# Mutations in a minibinder against a Methylobacterium HigA antidote protein

The target is a HigA family addiction module antidote protein from an unclassified Methylobacterium.

Target sequence: MPIMSYRLQNPGHPGGYVLRNVIEPRDLTVMDAASLLDVPRQALFDFLNEKVPLTAELAFRIETVFGIEMETLMDMQTQFDIAEARKQFQPLRTELAAKARAPMPGSAQQPADIPMRTVVRRSSALA

The site combines a loop near the target's N terminus with neighbouring helices and a short connecting loop. The binder is an 82-residue miniprotein that faces this surface with its second and third helices.

Starting binder sequence: SKEKEEYKKILKDLRKKYDKLLKEGDEDEEKFKKVLDEQEEMIKKINEINQDDLISDMFWLVKNYQKKIQKKLDEIKKKKKQ

Predicted starting complex, target first:
């Protein structure tokens, strides 16, 4: 059975997910959760309030203590980072595309003629 | 809001359902394959809805349990090859 990869159009920060779906359902305070995870209370608070990104170490600790797959948490952070980067660099897209189409002055610029294997790509894009 | 409380209940019920499945020690491959198929269809439907935090949370909860259930299925298959 293939596992299809889906991307959210407006992904949220993993900190909010953990707060709403890991900590709050267990009736934990941030202090209790920080103690269980063996991290400074302020560090966890900053993550849950979406002030700082998820680190791999924190993802590992959350998986170990609460059972949420580390891969899922890291995927959330990745999708969030991609979405933020696309918003931040949207104006650059047009500029780079124009440069890619312009002839290079004083030189013939071709990608090297590298034999390319025909690769059948199976991708599912969610729209 | 009332809609948010309904989604929170759905999330809680899904977590209970998947946790129970994973805890029971059942080694029926077809049972796990069926749940994986249901999760995939749920993810497709979730992805068609206007996204807010709770819909996004449902997507990630189901994705997380899909990974756990797939790992369990792989363990069952490996056991039968030994």
């Amino acid at each position: 059975m293939p596992i299809m990869s889906y991307r959210l159009q407006n992904p949220g920060h993993p900190g909010g997910y953990v707060l709403r779906n890991v900590i709050e359902p267990r009736d934990l305070t941030v202090m209790d959760a920080a103690s269980l995870l063996d991290v400074p209370r302020q560090a966890l608070f900053d993550f849950l309030n979406e002030k700082v990104p998820l680190t791999a170490e924190l993802a590992f600790r959350i998986e170990t203590v609460f059972g949420i797959e580390m891969e899922t948490l890291m995927d959330m952070q990745t999708q969030f980072d991609i979405a933020e980067a696309r918003k931040q660099f949207q104006p650059l897209r047009t500029e780079l595309a124009a440069k890619a189409r312009a002839p290079m002055p004083g030189s013939a610029q071709q990608p090297a003629d590298i034999p390319m294997r025909t690769v059948v790509r199976r991708s599912s894009a969610l729209a | 809001s009332k809609e948010k409380e309904e989604y929170k209940k759905i999330l809680k019920d899904l977590r209970k359902k998947y946790d129970k499945l994973l805890k029971e020690g059942d080694e029926d491959e077809e049972k796990f394959k069926k749940v994986l198929d249901e999760q995939e269809e749920m993810i497709k439907k979730i992805n068609e809805i206007n996204q807010d935090d709770l819909i996004s949370d449902m997507f990630w909860l189901v994705k997380n349990y899909q990974k756990k259930i797939q790992k369990k299925l792989d363990e069952i298959k490996k056991k039968k090859k030994q």

All structures and binding outcomes here are predictions, with no experimental measurements behind them. Each variant is built on the best design so far and compared with it.

## Variant 1: Q51L

Predicted affinity with Q51L is compromised. Binder Gln51, in the loop between helices 2 and 3, rests against target Leu8. Leucine might seem a natural partner for that nonpolar side chain, but the variant cannot be placed reliably on the target, so no new contacts explain the loss. Gln51 stays.

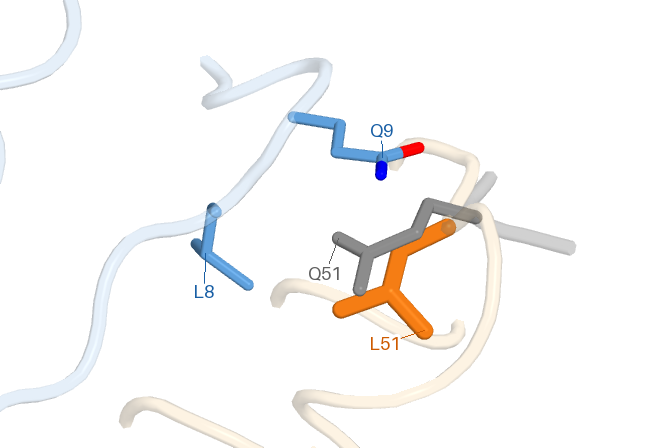
Q51L beside target Leu8 and Gln9, with the old side chain in gray, the new one in orange and target residues in blue. The close-ups each come from a single predicted structure, whose polar contacts are dashed; the text counts only contacts that most of the models share.

## Variant 2: W60E/L61G

W60E/L61G greatly weakens predicted binding. In binder helix 3, Trp60 lies against target Leu8, Tyr17, Thr72, Asp75, Met76 and Gln79, while Leu61 only grazes target Tyr17. No dependable complex emerges. Glutamate probably suits this partly nonpolar patch poorly, and glycine may destabilize the helix. Neither is kept.

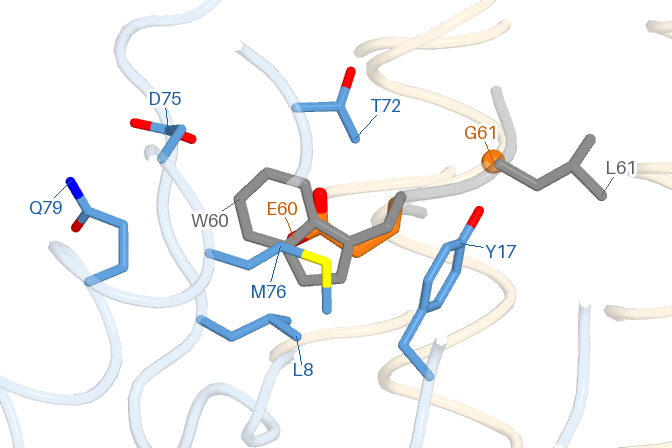
W60E/L61G with target Leu8, Tyr17, Thr72, Asp75, Met76 and Gln79.

## Variant 3: N47F

Carrying N47F, the binder is expected to bind much like the best design so far. In binder helix 2, Asn47 skims target Tyr6, Arg7 and Leu8, whereas phenylalanine settles against Tyr6 and Arg7. Losses elsewhere may offset this gain: binder Lys44 leaves target Tyr6, binder Lys67 leaves target Thr72, and binder Asp53 loses its salt bridge to target Arg20. The mutation is not adopted.

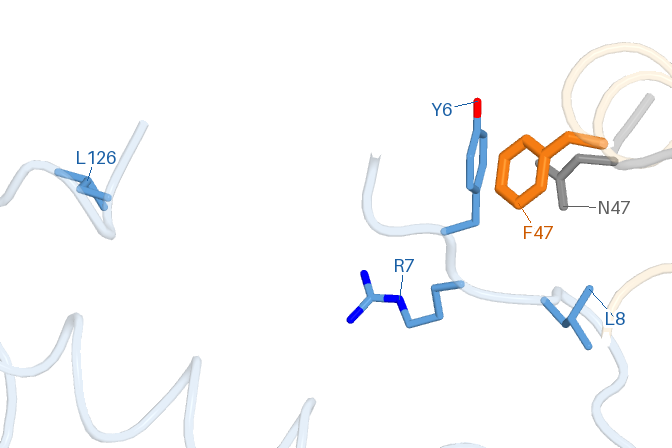
N47F with target Tyr6, Arg7 and Leu8.

## Variant 4: E40W/K44V

The computed effect of E40W/K44V is to weaken binding. Glu40 and Lys44 of binder helix 2 both touch target Tyr6, and Glu40 hydrogen-bonds to it. The variant's binding mode is uncertain, but the more hydrophobic pair may sacrifice that bond or fit poorly around the ring. Both mutations are dropped.

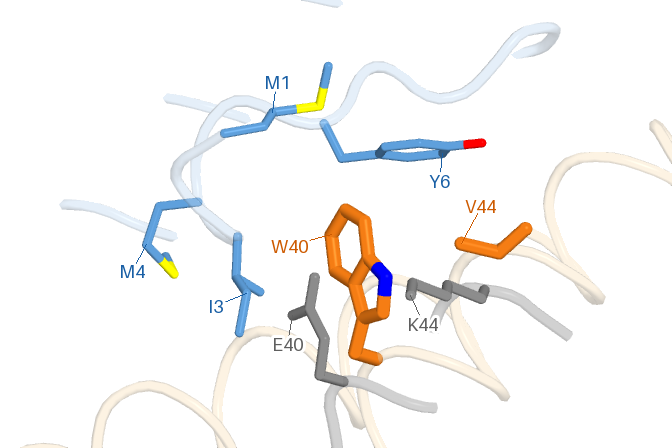
E40W/K44V with target Met1, Ile3, Met4 and Tyr6.

## Variant 5: D53E/N64D

Predicted affinity with D53E/N64D is improved. Both positions in binder helix 3 keep their partners. Glu53 retains the salt bridge to target Arg20. Asp64 still meets target Ile68, Glu69 and Thr72, hydrogen-bonding to Thr72 and the Glu69 backbone. Elsewhere, binder Lys67 loses touch with target Thr72.

These contacts do not explain the gain, although glutamate may reach the arginine more comfortably and aspartate may accept stronger hydrogen bonds. Both mutations are carried forward.

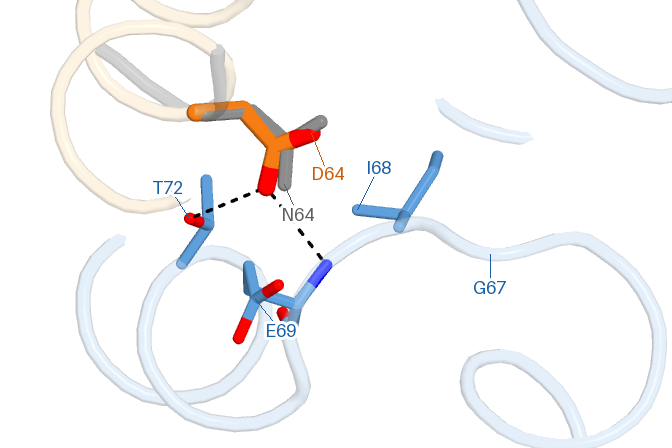
N64D with target Gly67, Ile68, Glu69 and Thr72.

## Variant 6: K67Y

K67Y greatly improves predicted binding. Lys67 of binder helix 3 lies against target Glu69 and Glu71 and forms a salt bridge with Asp75. Tyrosine keeps the glutamate contacts, adds target Thr72 and hydrogen-bonds to Asp75. Binder Lys68 and Lys71 gain salt bridges to target Glu69 and Glu71, respectively, while binder Asp57 loses its packing against target Asn21.

The ring probably covers this acidic surface better, leaving the neighbouring lysines to complement its charge. Tyr67 is carried forward.

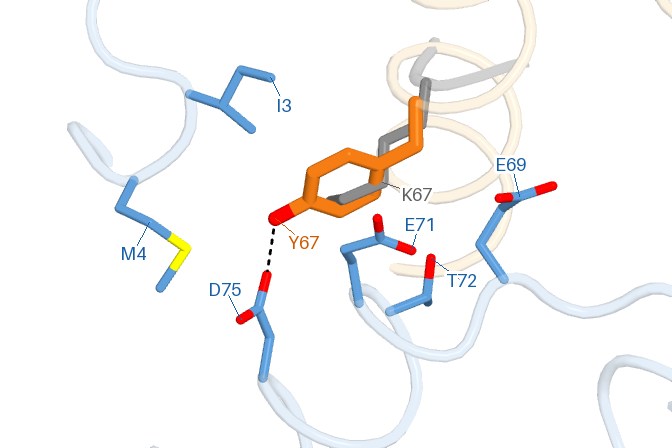
K67Y with target Glu69, Glu71, Thr72 and Asp75.

## Variant 7: E53D/Y67K

Carrying E53D/Y67K, the binder is predicted to bind far worse than the best design so far. Binder Asp53 still pairs with target Arg20. Binder Lys67 recovers the salt bridge to target Asp75 but gives up Glu71 and Thr72, and the salt bridges recently gained by binder Lys68 and Lys71 disappear.

New hydrogen bonds from binder Arg15 and Ser56 to the target backbone apparently cannot compensate. The result is consistent with variant 6, and neither reversion is kept.

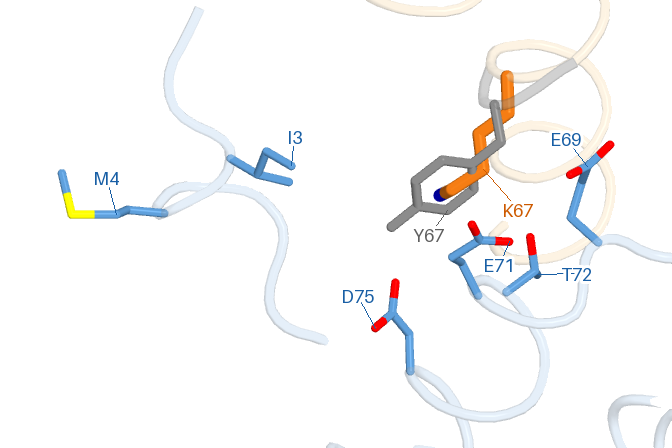
Y67K with target Glu69, Glu71, Thr72 and Asp75.

## Variant 8: K44Q/E53D

The modelled effect of K44Q/E53D is to weaken binding. Binder Gln44 stays against target Tyr6 and adds a hydrogen bond to it, while binder Asn47 loses its packing on that residue. Binder Asp53 preserves the salt bridge to target Arg20. The contacts offer no clear cause, though the shorter acid may contribute. Lys44 and Glu53 stay.

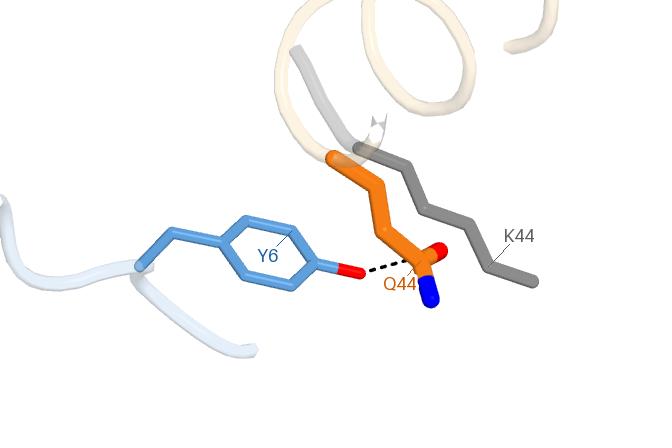
K44Q with target Tyr6.

## Variant 9: W60Y/D64F

Predicted affinity with W60Y/D64F is severely compromised, and the binder finds no reliable position on the target. Tyrosine probably covers less of the patch around target Leu8, Tyr17 and Met76 than binder Trp60 does. Phenylalanine cannot reproduce the hydrogen bonds from binder Asp64 to target Thr72 and the Glu69 backbone. The pair is discarded.

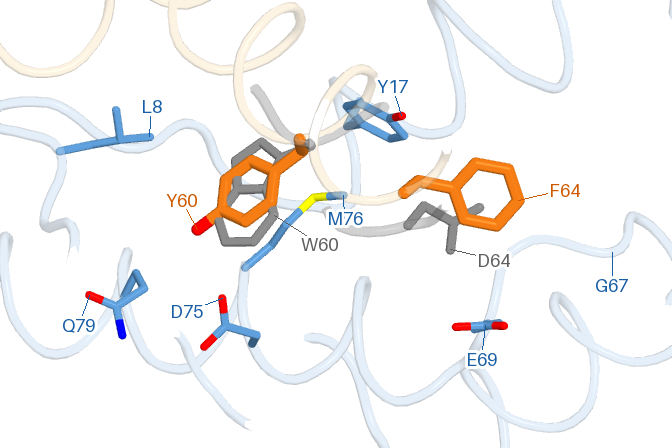
W60Y/D64F with target Leu8, Tyr17, Gly67, Glu69, Asp75, Met76 and Gln79.

## Variant 10: N47D/E53N

N47D/E53N sharply weakens predicted binding. Binder Asn47 rests on target Tyr6, but Asp47 merely brushes target Arg7, Leu8 and Gln9. Neutral binder Asn53 touches target Arg20 without a salt bridge, and binder Gln51 loses a hydrogen bond to the backbone of target Gln9. Both the missing charge pair and a looser hold on the loop may matter. Neither mutation is kept.

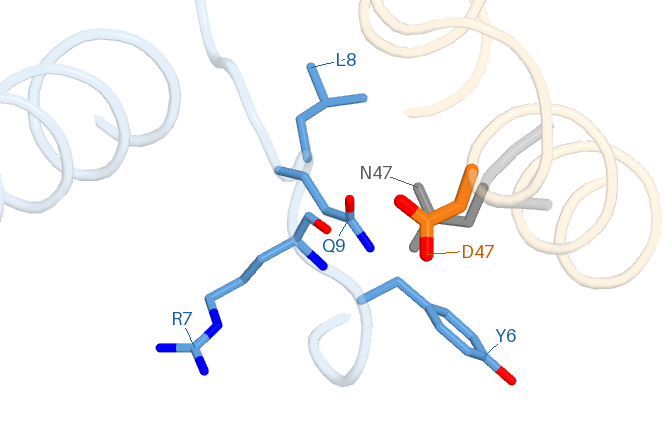
N47D with target Tyr6, Arg7, Leu8 and Gln9.

## Variant 11: I46L/S56Q

Carrying I46L/S56Q, the binder is expected to bind better than the best design so far. Ser56 in binder helix 3 scarcely reaches target Leu8 and Asn10. The longer glutamine lies against Leu8 and hydrogen-bonds to the target backbone at Asn10 and Gly12, a plausible source of the gain. Position 46 in binder helix 2 has no persistent target contact before or after, though it could act indirectly. Both mutations are carried forward.

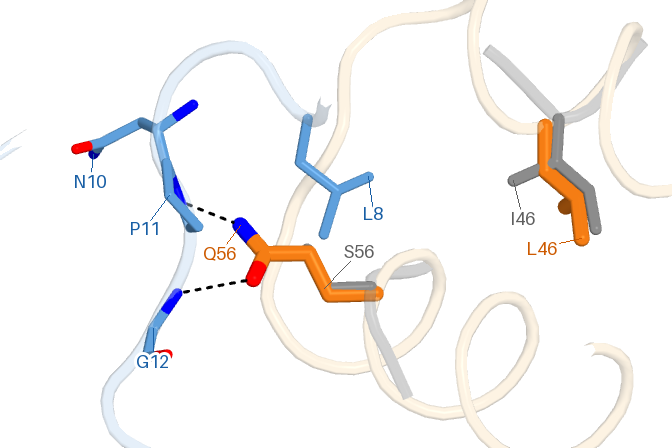
I46L/S56Q with target Leu8, Asn10, Pro11 and Gly12.

## Variant 12: N47V/L61F

The computed effect of N47V/L61F is to strengthen binding. Binder Val47 meets target Tyr6 as asparagine does, and binder Glu40 gains packing against the same residue. Binder Phe61, like leucine, only grazes target Tyr17. A compact nonpolar side chain may suit the Tyr6 ring, but the contributions of the two mutations cannot be separated. Both are carried forward.

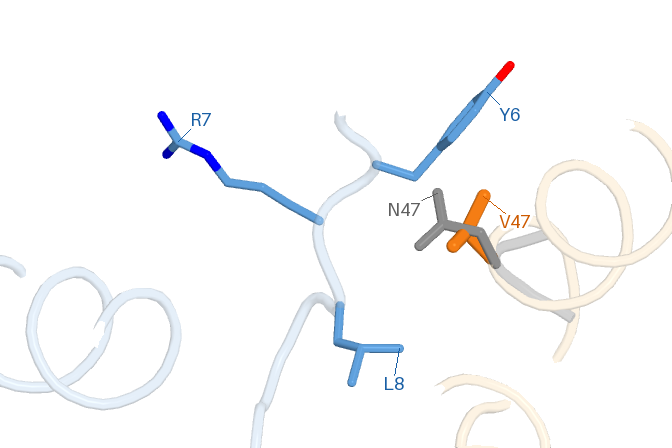
N47V with target Tyr6, Arg7 and Leu8.

## Variant 13: W60F

Predicted affinity with W60F is reduced. Binder Phe60 keeps target Leu8, Tyr17 and Met76 and picks up Thr72, but no longer reaches Asp75 or Gln79. Binder Tyr67 also loses its hydrogen bond to target Asp75, while binder Gln56 gains contact with target Pro11. The larger indole seems to span the patch better, and Trp60 stays.

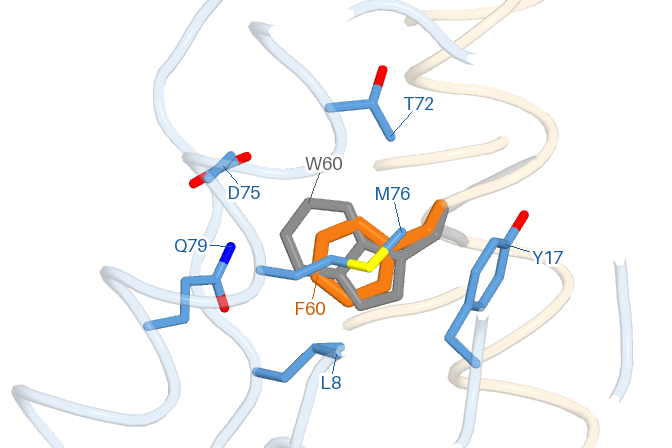
W60F with target Leu8, Tyr17, Thr72, Asp75, Met76 and Gln79.

## Variant 14: D64Y

D64Y greatly weakens predicted binding. Binder Tyr64 still touches target Ile68 and Glu69 but lacks aspartate's hydrogen bonds to Thr72 and the Glu69 backbone. Binder Lys68 loses its hydrogen bond to the target Gly67 backbone and its salt bridge to Glu69, and binder Lys71 loses its bridge to target Glu71. Although binder Gln56 gains contact with target Pro11, the bulky ring appears to disrupt a close-fitting polar network. Asp64 stays.

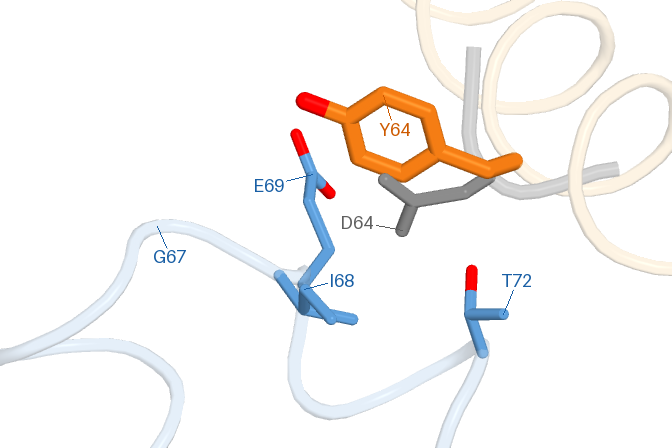
D64Y with target Gly67, Ile68, Glu69 and Thr72.

## Variant 15: F59Q/K68L

Carrying F59Q/K68L, the binder is predicted to bind far worse than the best design so far. In binder helix 3, Phe59 covers target Tyr6 and Leu8, while Lys68 engages target Glu69 and the Gly67 backbone. The variant yields no trustworthy complex. Losing the aromatic surface, the positive charge or both could be responsible, and the pair is discarded.

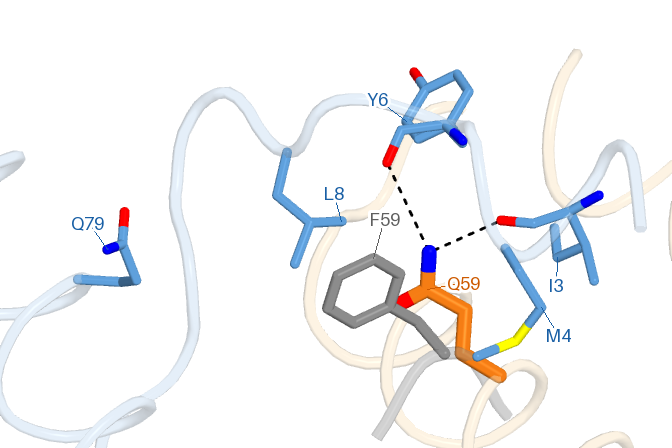
F59Q with target Ile3, Met4, Tyr6, Leu8 and Gln79.

## Variant 16: I43S/Q51Y

The modelled effect of I43S/Q51Y is to weaken binding. Ser43 in binder helix 2 still touches target Tyr6 but offers less nonpolar surface than isoleucine. Binder Tyr51 makes no lasting contact, giving up glutamine's packing on target Leu8 and its hydrogen bond to the Gln9 backbone. Either change may contribute, and neither is kept.

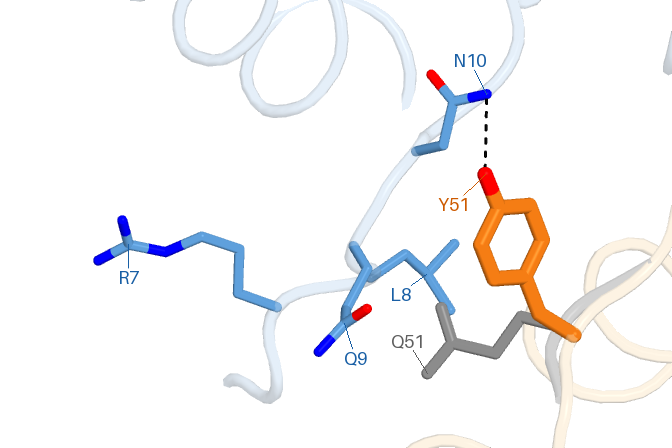
Q51Y with target Arg7, Leu8, Gln9 and Asn10.

## Final design: I46L/N47V/D53E/S56Q/L61F/N64D/K67Y

Variant 12 is the best design overall. It is predicted to bind far better than the starting design, and its interface is modelled with confidence.

Final binder sequence: SKEKEEYKKILKDLRKKYDKLLKEGDEDEEKFKKVLDEQEEMIKKLVEINQDELIQDMFWFVKDYQYKIQKKLDEIKKKKKQ

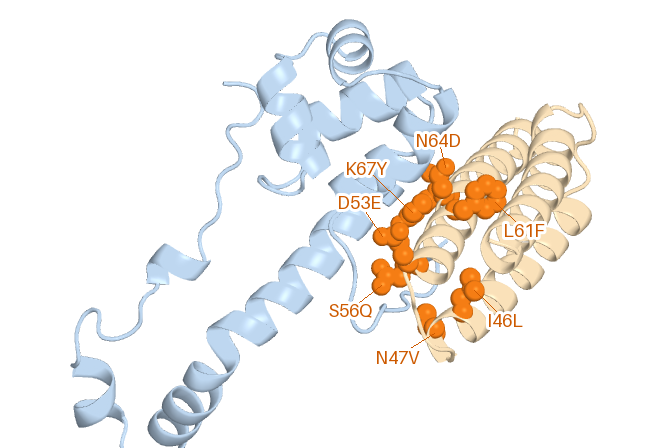
The final complex, with the target in pale blue, the binder in pale orange and side chains that differ from the start as orange spheres.

## What this target wants from a binder

Along the target's N-terminal loop, the predictions favor surrounding Tyr6 with binder Glu40, Ile43, Lys44, Val47 and Phe59. They also favor glutamines at binder positions 51 and 56, which lie against target Leu8 and hydrogen-bond to the loop backbone. Target Arg20 is met by acidic side chains, binder Glu53 and Asp57. Most of these preferences rest on paired mutations, and that for Asp57 on contacts alone.

Single mutations give clearer evidence in helix 3. The predictions favor tryptophan at binder position 60, spanning target Leu8, Tyr17, Met76 and Gln79, and a small hydrogen-bond acceptor such as aspartate at position 64. They favor tyrosine at position 67, with binder Lys68 and Lys71 pairing with target Glu69 and Glu71. They disfavor a smaller residue at binder position 60, a bulky ring at 64, lysine at 67, and leucine or tyrosine at 51, as well as combinations that remove the acid at 53 or strip nonpolar surface from around target Tyr6.